# A minibinder against a Bacillota radical SAM protein

The starting design is a 65-residue minibinder that lays a helix and a small sheet against its target, a radical SAM protein from Bacillota.

Target sequence: MLLANKGYTAKDLIEQCRKLDEAGIEYYFVYMTGLAGKGNGYRNAVNSAKVFSKVNPRFISVDSLTLFPDTELYRMAQERKFIPAGEKERLEELQTFIKHLQIRTHLFANSVSNFYPTTAFLPKERDRSVSELQYIIDTVSEEEMQEYRRNLHTLG

Starting design: MSEAKRKLLERLQQPALFAKLVASGEAIFKMNVGRDGEPRSYIVLRDGRVFEFDYDTQEYVEVKR

The predicted pose of the binder on its target:
Amino acid sequence: MLLANKGYTAKDLIEQCRKLDEAGIEYYFVYMTGLAGKGNGYRNAVNSAKVFSKVNPRFISVDSLTLFPDTELYRMAQERKFIPAGEKERLEELQTFIKHLQIRTHLFANSVSNFYPTTAFLPKERDRSVSELQYIIDTVSEEEMQEYRRNLHTLG
Amino acid sequence: MSEAKRKLLERLQQPALFAKLVASGEAIFKMNVGRDGEPRSYIVLRDGRVFEFDYDTQEYVEVKR
């Protein structure tokens, strides 16, 4: 069962998940890097990890924010009311989320929206995933990541 | 550019290609959850080739039938 965290407080989500756990019903979350906007990735990762550490998801799927036309967030970005996070910040957000997640679960950050597709069984693979993300963060510049992503739309 | 950085960028060429093909409609990304609760992710190309994400190698690997 997919649980969307729209319109719920953290308390409500935790209580709903406790009921699902008692019923033996498995559930999963989608976490989206970049959704908090530029400059907010670290705080969003820490706060989200705290909440998710109080529940028992079968797995967590990680996407990276894509701004589609016809959405309010796209319109806000066009009007400079929302500033999208850079690629490096999104990787740092994911790394921070992994560092702070205090439960046994399976992380799926391997969708096509992610600059670096990866998965991790947590906590077993936490150190490997954090190290790999740190290597990319230290090795590939923001400009290179942006150019790489832009070239996805232009290469034949 | 260091050799390590070059190898990293070469490794990323496949997922970048798949992202482009999905965006153009020439491939489909899908995720299934099996009876054991284990999620599996696939890239299905228009020509019928299927790639599954391998947890050990952390890459999409062609599925042989």

The binder's helix runs along the target's Tyr116, Tyr135, Ile136 and Tyr148. Its sheet covers the target's Phe59, Phe108 and the stretch from Asn110 to Thr119. All structures and binding effects here come from computation, not measurement.

Each design edits the template, the best design so far. Edited residues are always the binder's, and the partners named for them are the target's.

## The sheet and its edges

The first design puts glutamate in place of Tyr55, a loop residue lying on the target's His106, Phe108 and Phe121, and phenylalanine in place of Tyr60, which hydrogen-bonds to the Asn110 backbone. Versus the template, it is predicted to bind far worse. No reliable pose emerges, so the contacts offer no explanation, and neither edit can be blamed alone.

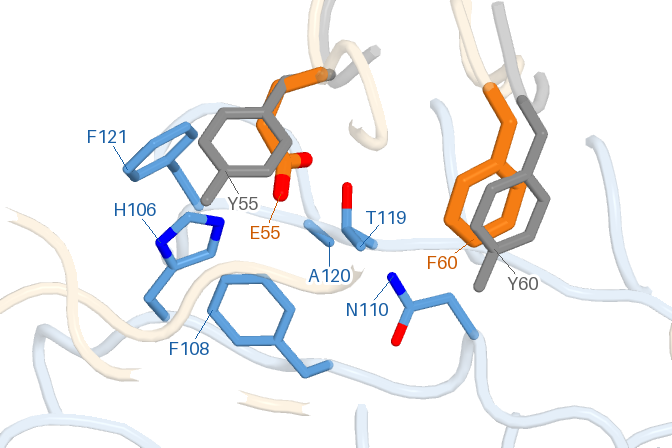
Glutamate in place of Tyr55 and phenylalanine in place of Tyr60, overlaid on the template's pose near His106, Phe108 and Asn110, with old side chains gray, new ones orange and target residues blue. Dashes in these pictures mark polar contacts in a single prediction; only those that persist from model to model count as bonds in the text.

On the second strand, tyrosine goes in place of Gly37, isoleucine in place of Pro39 and histidine in place of Ser41. The glycine backbone bonds to the target's Arg58, the proline rests on Phe59 and Phe108, and the serine bonds to Asn110. Introduced together, these edits are a large predicted setback. The binder's position becomes uncertain, perhaps because larger side chains crowd a close-fitting strand.

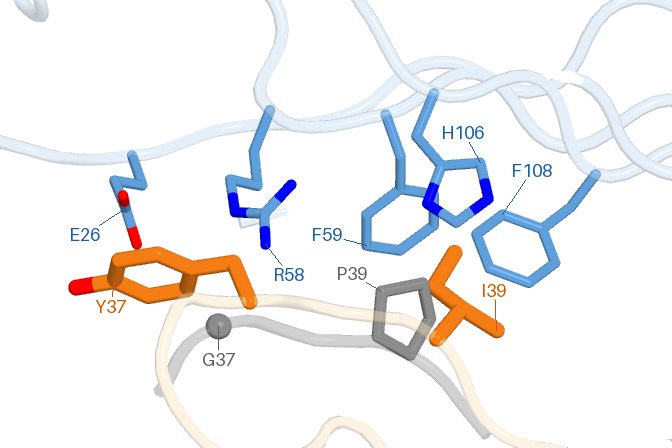
Tyrosine in place of Gly37 and isoleucine in place of Pro39, overlaid on the template's pose beside the target's Arg58, Phe59 and Phe108.

Next come methionine in place of Lys20, on the helix against the target's Leu155, and asparagine in place of Pro39, against Phe59 and Phe108. Binding drops sharply, per the model, with no dependable pose. A polar amide may be a poor substitute for proline against aromatic rings.

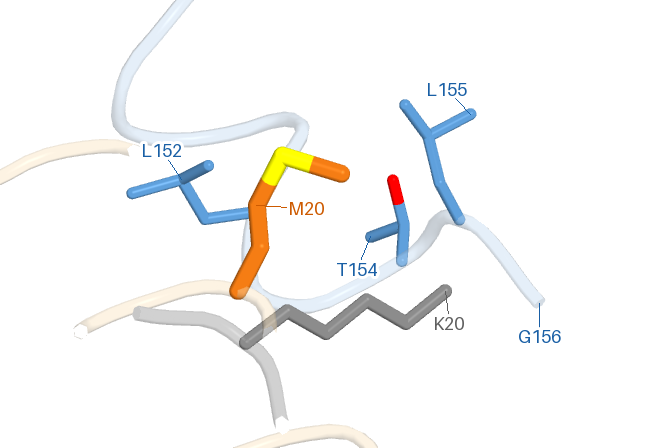
Methionine in place of Lys20, overlaid on the template's pose near the target's Leu152 and Leu155.

Another design has arginine in place of Leu9, tyrosine in place of Glu38 and glutamate in place of Tyr55. Leu9 has no steady partner, Glu38 pairs with the target's Arg58 and bonds to His106, and Tyr55 lies on His106, Phe108 and Phe121. It seems from the prediction that this variant binds more strongly than the template, and it becomes the new one.

Arg9 reaches Tyr135, Tyr38 spreads over Arg58, Phe59, His106 and Phe108, and Glu55 hydrogen-bonds to His106 and Thr119. The aromatic and acidic side chains have effectively traded places. Tyr38 may supply the ring packing given up at position 55, which would explain why Glu55 fares differently here than in the first design.

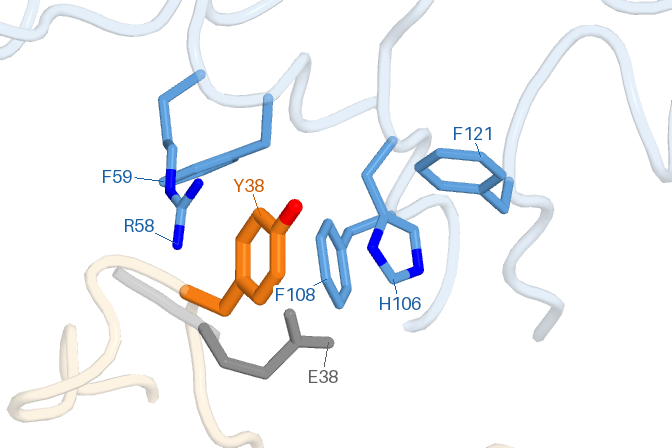
Tyrosine in place of Glu38, with the target's Arg58, Phe59, His106 and Phe108.

## Packing along the helix and central strands

One design combines methionine in place of Ala16 with leucine in place of each of Ala19, Ala23 and Pro39. On the helix, Ala16 grazes the target's Tyr148, Ala19 rests on it and Ala23 meets Asn151, while Pro39 lies on Phe59 and Phe108. Should the binder carry these edits, its affinity is expected to fall steeply.

Met16 packs on Tyr148 and Leu152, and Leu39 keeps the proline's partners. However, Leu19 switches to Val112, Leu23 switches to Phe68, and the binder's Arg11 loses its salt bridge to Glu132. The added bulk probably displaces the helix.

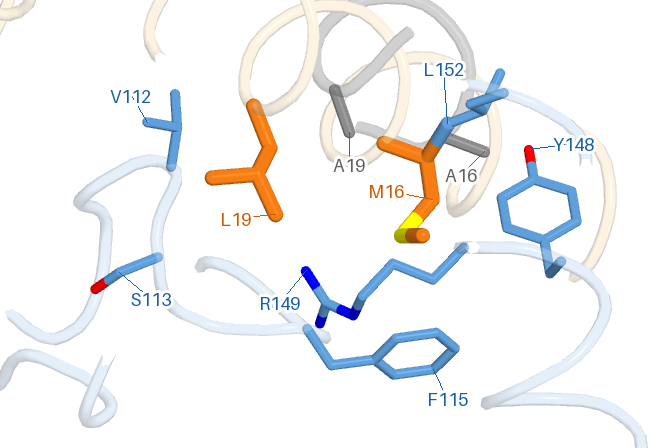
Leucine in place of Ala19 and methionine in place of Ala16, with the target's Val112, Tyr148 and Leu152.

Lysine in place of Gly37, which skims the target's Arg58 and Phe59, is paired with methionine in place of Phe53, which covers Asn110, Pro117, Thr118 and Thr119 from the third strand. The pair renders the binder far less potent in the model, and no pose is trustworthy. Lysine may be repelled by Arg58, and methionine lacks the ring's flat face.

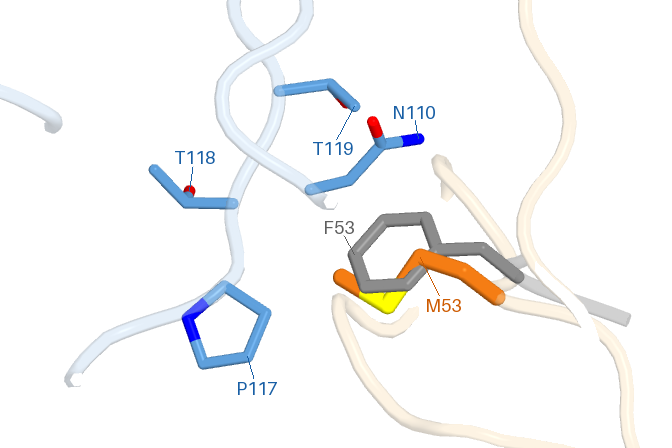
Methionine in place of Phe53, with the target's Asn110, Pro117, Thr118 and Thr119.

The next design has tyrosine in place of both Leu8 and Leu12, leucine in place of Tyr38 and methionine in place of Phe53. Both helix leucines touch the target's Tyr116, and Leu8 also meets Glu132, Tyr135 and Ile136. Tyr38 covers the Phe59 patch, and Phe53 the Pro117 stretch. Versus the template, predicted binding is far worse, without a settled pose. Crowding under the helix and the loss of rings from the sheet are both plausible causes.

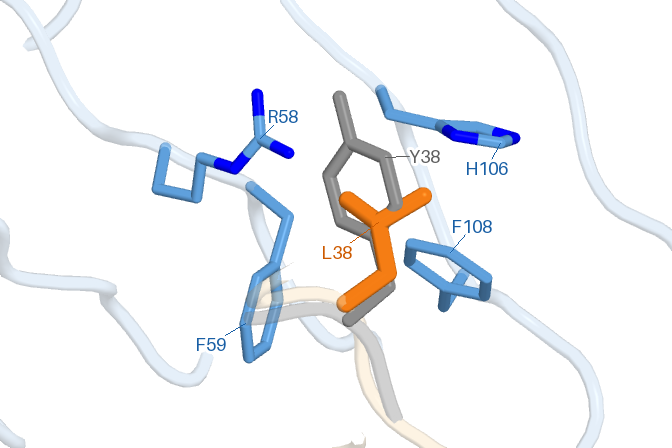
Leucine in place of Tyr38, with the target's Arg58, Phe59, His106 and Phe108.

Aspartate in place of Ala16, beside the target's Tyr148, and lysine in place of Tyr38, against Arg58 and Phe59, come with leucine in place of both Phe53 and Tyr60, which each contact Asn110. In this binder the set is a severe computed setback. No clear pose remains, possibly because aromatic packing is lost while charges arrive beside the target's rings.

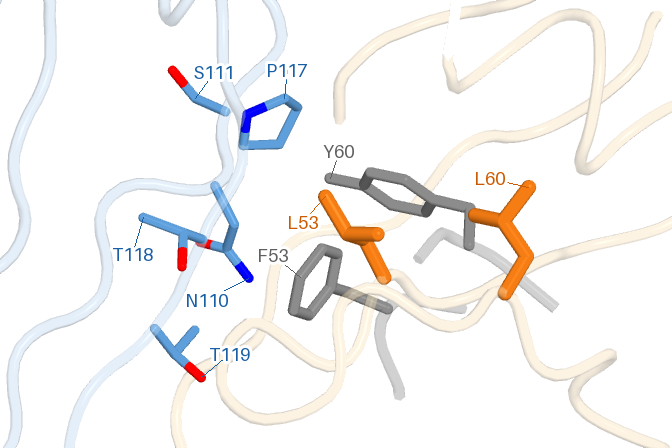
Leucine in place of Phe53 and Tyr60, overlaid on the template's pose near the target's Asn110, Pro117 and Thr119.

A further design carries lysine in place of Arg9, tyrosine in place of Arg11, tryptophan in place of Phe53 and lysine in place of Gln58. Arg9 touches the target's Tyr135, and Arg11 engages Tyr116 and Glu132. Phe53 covers the Pro117 stretch, and Gln58 bonds to Thr118, Thr119 and Arg128. Binding holds about steady, per the model, and the template stays.

Trp53 keeps the old packing and adds a hydrogen bond to Thr119, while Tyr11 settles on Tyr116 and Pro117. Lys9 loses Tyr135, and Lys58 pairs with Glu125 but sits near the like-charged Arg128. Gains and losses may cancel.

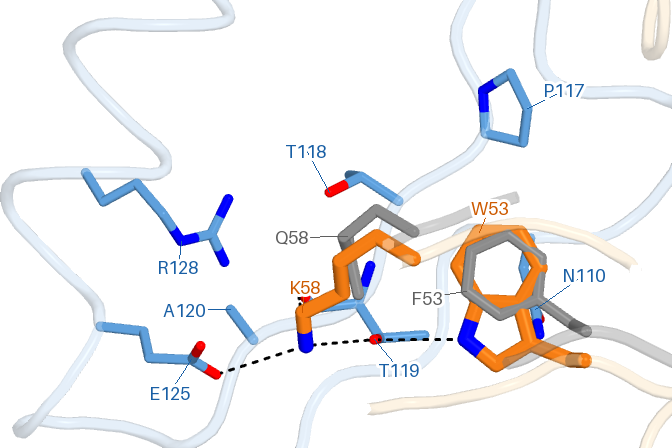
Tryptophan in place of Phe53 and lysine in place of Gln58, with the target's Pro117, Thr119, Glu125 and Arg128.

## The helix face and nearby polar contacts

Within the helix, alanine goes in place of Pro15, which touches the target's Pro117, and isoleucine in place of Val22, which touches Leu155. This variant appears in the model to bind far more strongly than the template, and takes over that role.

Ala15 keeps the Pro117 contact, Ile22 packs on Val112, and the binder's Leu12 reaches Ile136. Proline lacks the backbone NH that a helix uses for hydrogen bonding, so alanine may let the helix seat better. The longer isoleucine could also contribute, and the two are not tested separately.

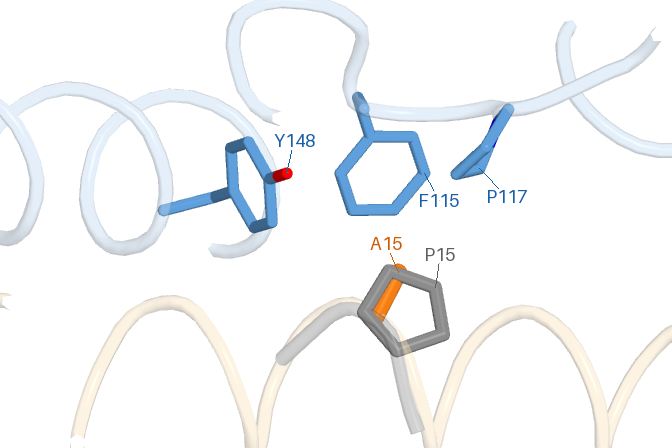
Alanine in place of Pro15, with the target's Phe115, Pro117 and Tyr148.

The following design has histidine in place of Arg11, serine in place of Ala23 and aspartate in place of Gly37. Arg11 pairs with the target's Glu132 close to Arg128, Ala23 rests on Asn151, and Gly37 grazes Phe59. With these edits, affinity is expected to fall a long way.

Ser23 gains hydrogen bonds to Asn151 and Thr154, but His11 finds no steady partner and Asp37 approaches the like-charged Glu26. The binder's Asp36 and Tyr38 both lose Arg58, suggesting a disturbed strand edge.

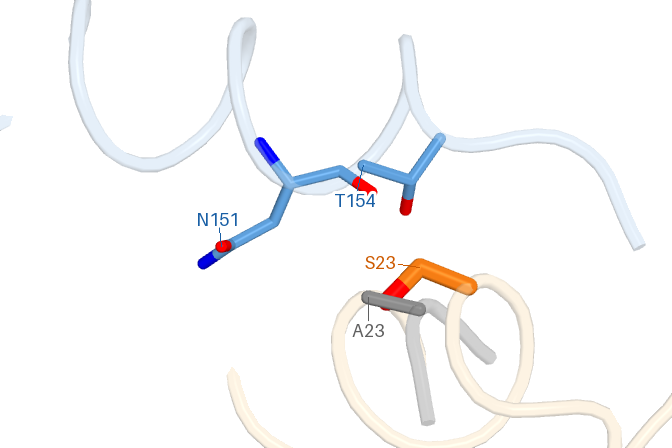
Serine in place of Ala23, with the target's Asn151 and Thr154.

Serine in place of Arg9 and histidine in place of Arg11 are combined with valine in place of Tyr38 and glutamate in place of Gln58. The arginines hold the target's Tyr135 and Glu132 respectively, Tyr38 covers the Phe59 patch, and Gln58 bonds to Thr118, Thr119 and Arg128. These edits leave the binder much less potent in the prediction.

His11 moves onto Phe115, Tyr116 and Pro117, and Glu58 forms a salt bridge with Arg128, though near the acidic Glu132. Ser9 loses its partner and Val38 only brushes Arg58, so lost packing probably outweighs the new contacts.

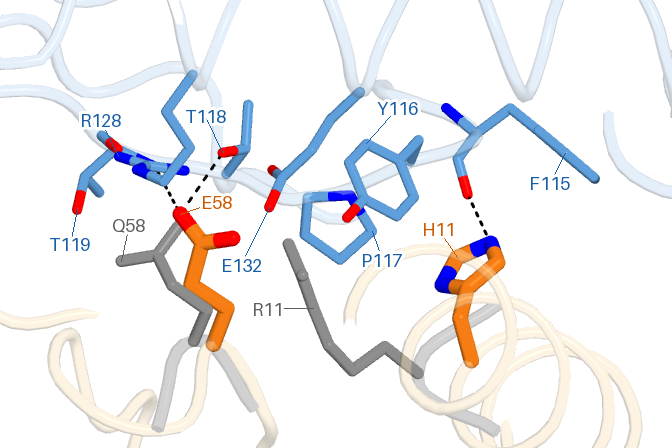
Glutamate in place of Gln58 and histidine in place of Arg11, with the target's Tyr116, Thr118, Arg128 and Glu132.

Next are leucine in place of Ala19, alanine in place of Lys20, arginine in place of Ile22 and arginine in place of Glu55. The helix residues respectively touch the target's Tyr148, graze Asn151 and touch Val112, while Glu55 bonds to His106 and Thr119. Against the template, the design is computed to bind far worse.

Leu19 shifts to Val112 and Leu152, Ala20 has no steady contact, and Arg22 brings a charge against the nonpolar Val112. Arg55 packs on Phe108, Thr119 and Phe121 without the glutamate's hydrogen bonds. Several of these changes could be costly.

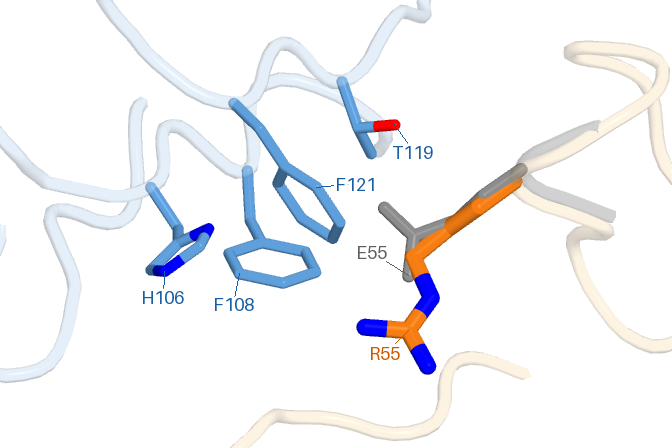
Arginine in place of Glu55, with the target's His106, Phe108, Thr119 and Phe121.

Another design uses methionine in place of Arg11, glycine in place of Ala19, and asparagine in place of both Ser24 and Ser41. Arg11 pairs with the target's Glu132, Ala19 rests on Tyr148, Ser24 has no steady partner and Ser41 skims Asn110. Together the edits are a major setback for predicted binding.

Asn41 bonds to Asn110, Met11 trades the salt bridge for packing on Tyr116, and Asn24 stays unengaged. Gly19 hardly reaches Tyr148, and its flexibility may also loosen the helix.

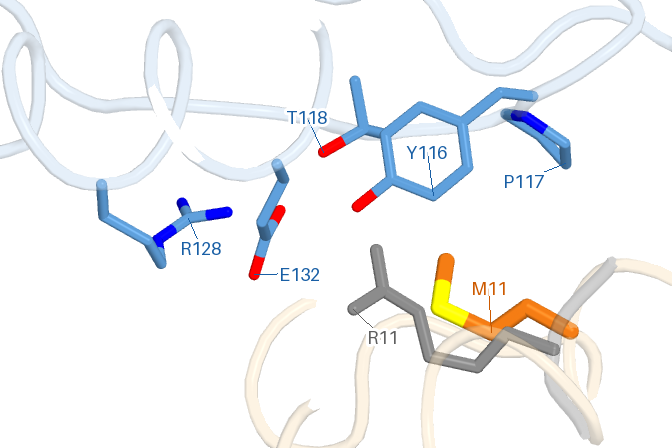
Methionine in place of Arg11, with the target's Tyr116, Arg128 and Glu132.

## The sheet face and the ends of the helix

Leucine goes in place of Ser24, which has no steady target contact, and valine in place of Pro39, on the target's Phe59 and Phe108. Binding drops, per the model. Leu24 finds no partner and Val39 keeps both rings, but the binder's Asp36 and Tyr38 lose Arg58. Proline may matter for shaping this strand as well as for its own packing.

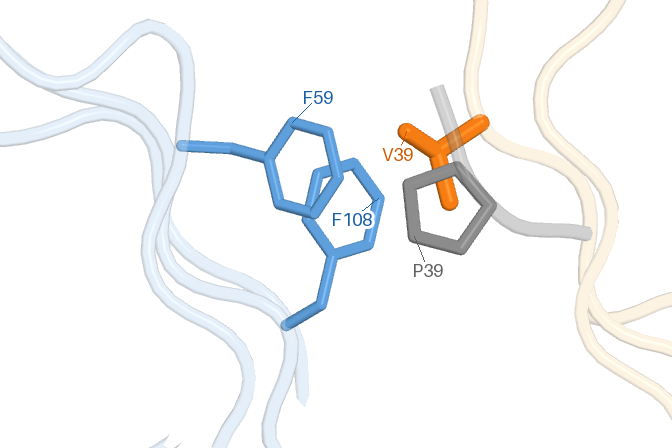
Valine in place of Pro39, with the target's Phe59 and Phe108.

The next design has glutamine in place of Lys5, alanine in place of both Leu17 and Ser41, and phenylalanine in place of Tyr60. Lys5 lies on the target's Tyr135, Leu17 has no steady partner, Ser41 skims Asn110, and Tyr60 bonds to that residue's backbone. The model suggests that this variant binds more strongly than the template, which it replaces.

Gln5 stays on Tyr135, Ala17 remains unengaged, Ala41 packs on Asn110, and Phe60 only brushes Asn110 and Pro117. These modest changes do not clearly explain the gain, but the Tyr60 hydroxyl seems dispensable in this setting.

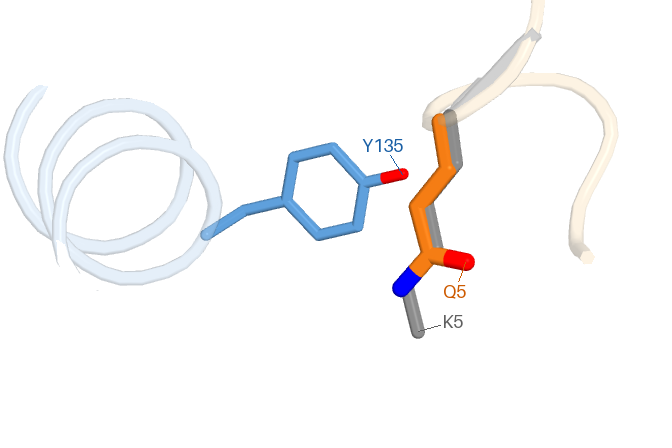
Glutamine in place of Lys5, with the target's Tyr135.

Valine in place of Gln5 and tryptophan in place of Arg11 come with methionine in place of Ile22 and isoleucine in place of Phe60. The old residues respectively touch the target's Tyr135, pair with Glu132, touch Val112, and graze Asn110 and Pro117. Should the binder carry this set, its predicted affinity falls sharply. With no credible pose, the cause is unclear, though tryptophan may be too bulky here.

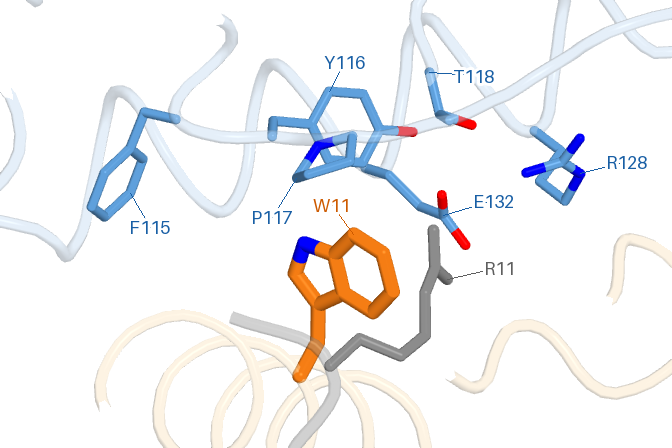
Tryptophan in place of Arg11, overlaid on the template's pose near the target's Tyr116, Arg128 and Glu132.

One design combines proline in place of Ala19, valine in place of Phe29, alanine in place of Ile43 and histidine in place of Phe53. Ala19 rests on the target's Tyr148, Phe29 on Ser111 and Val112, Ile43 on Val112, and Phe53 on the Pro117 stretch. The combination makes the binder far less potent in the model, with no well-defined pose. Proline probably strains the helix, while the smaller side chains thin the sheet's nonpolar face.

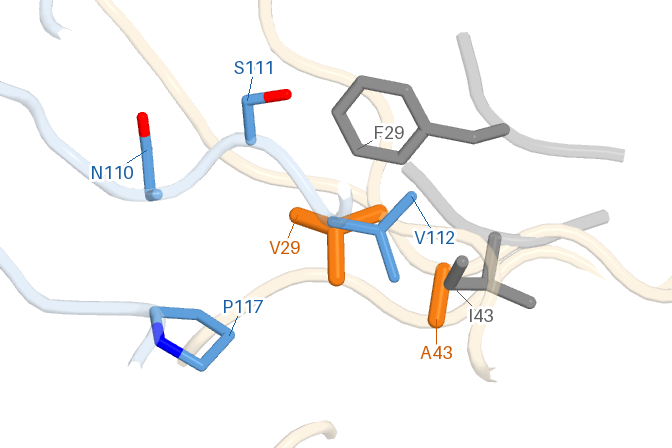
Valine in place of Phe29 and alanine in place of Ile43, overlaid on the template's pose near the target's Ser111 and Val112.

## What the target wants

The best design carries Gln5, Arg9, Ala15, Ala17, Ile22, Tyr38, Ala41, Glu55 and Phe60. It is predicted to bind far better than the start, with a confidently modelled interface.

Final design: MSEAQRKLRERLQQAAAFAKLIASGEAIFKMNVGRDGYPRAYIVLRDGRVFEFDEDTQEFVEVKR

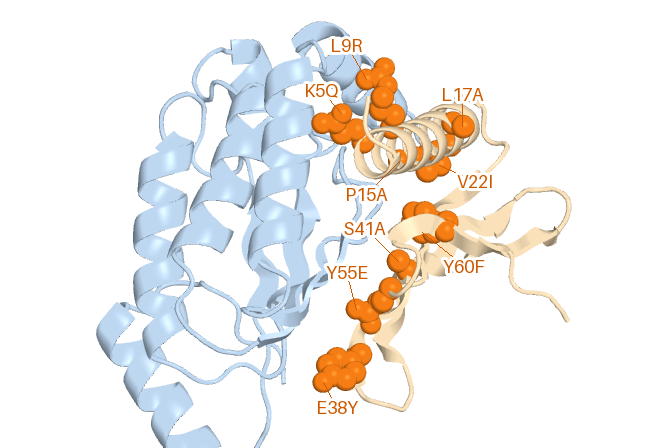
The final complex, with the target pale blue, the binder pale orange and side chains that differ from the start as orange spheres.

Because edits come in groups, the preferences at individual positions are inferences. On the binder's helix, the predictions favor Leu8 and Leu12 against the target's Tyr116 and Ile136, Arg9 on Tyr135, and Arg11 paired with Glu132, although tyrosine at 11 appears in a neutral design. Farther along, they favor alanine at 15, 19 and 23, and isoleucine at 22 against Val112.

On the binder's sheet, they favor Tyr38 and Pro39 over the target's Phe59 and Phe108, the nonpolar Phe29 and Ile43 on Val112, and a small residue at 41. Position 53 suits a large aromatic ring over Pro117 and Thr119. Glu55, in company with Tyr38, and Gln58 supply hydrogen bonds around His106, Thr118, Thr119 and Arg128.

The predictions argue against proline within the helix, replacing Ala19, Gly37 or Pro39, and smaller side chains at 38 or 53. A new hydrogen bond or salt bridge does not appear to make up for disturbing this packing.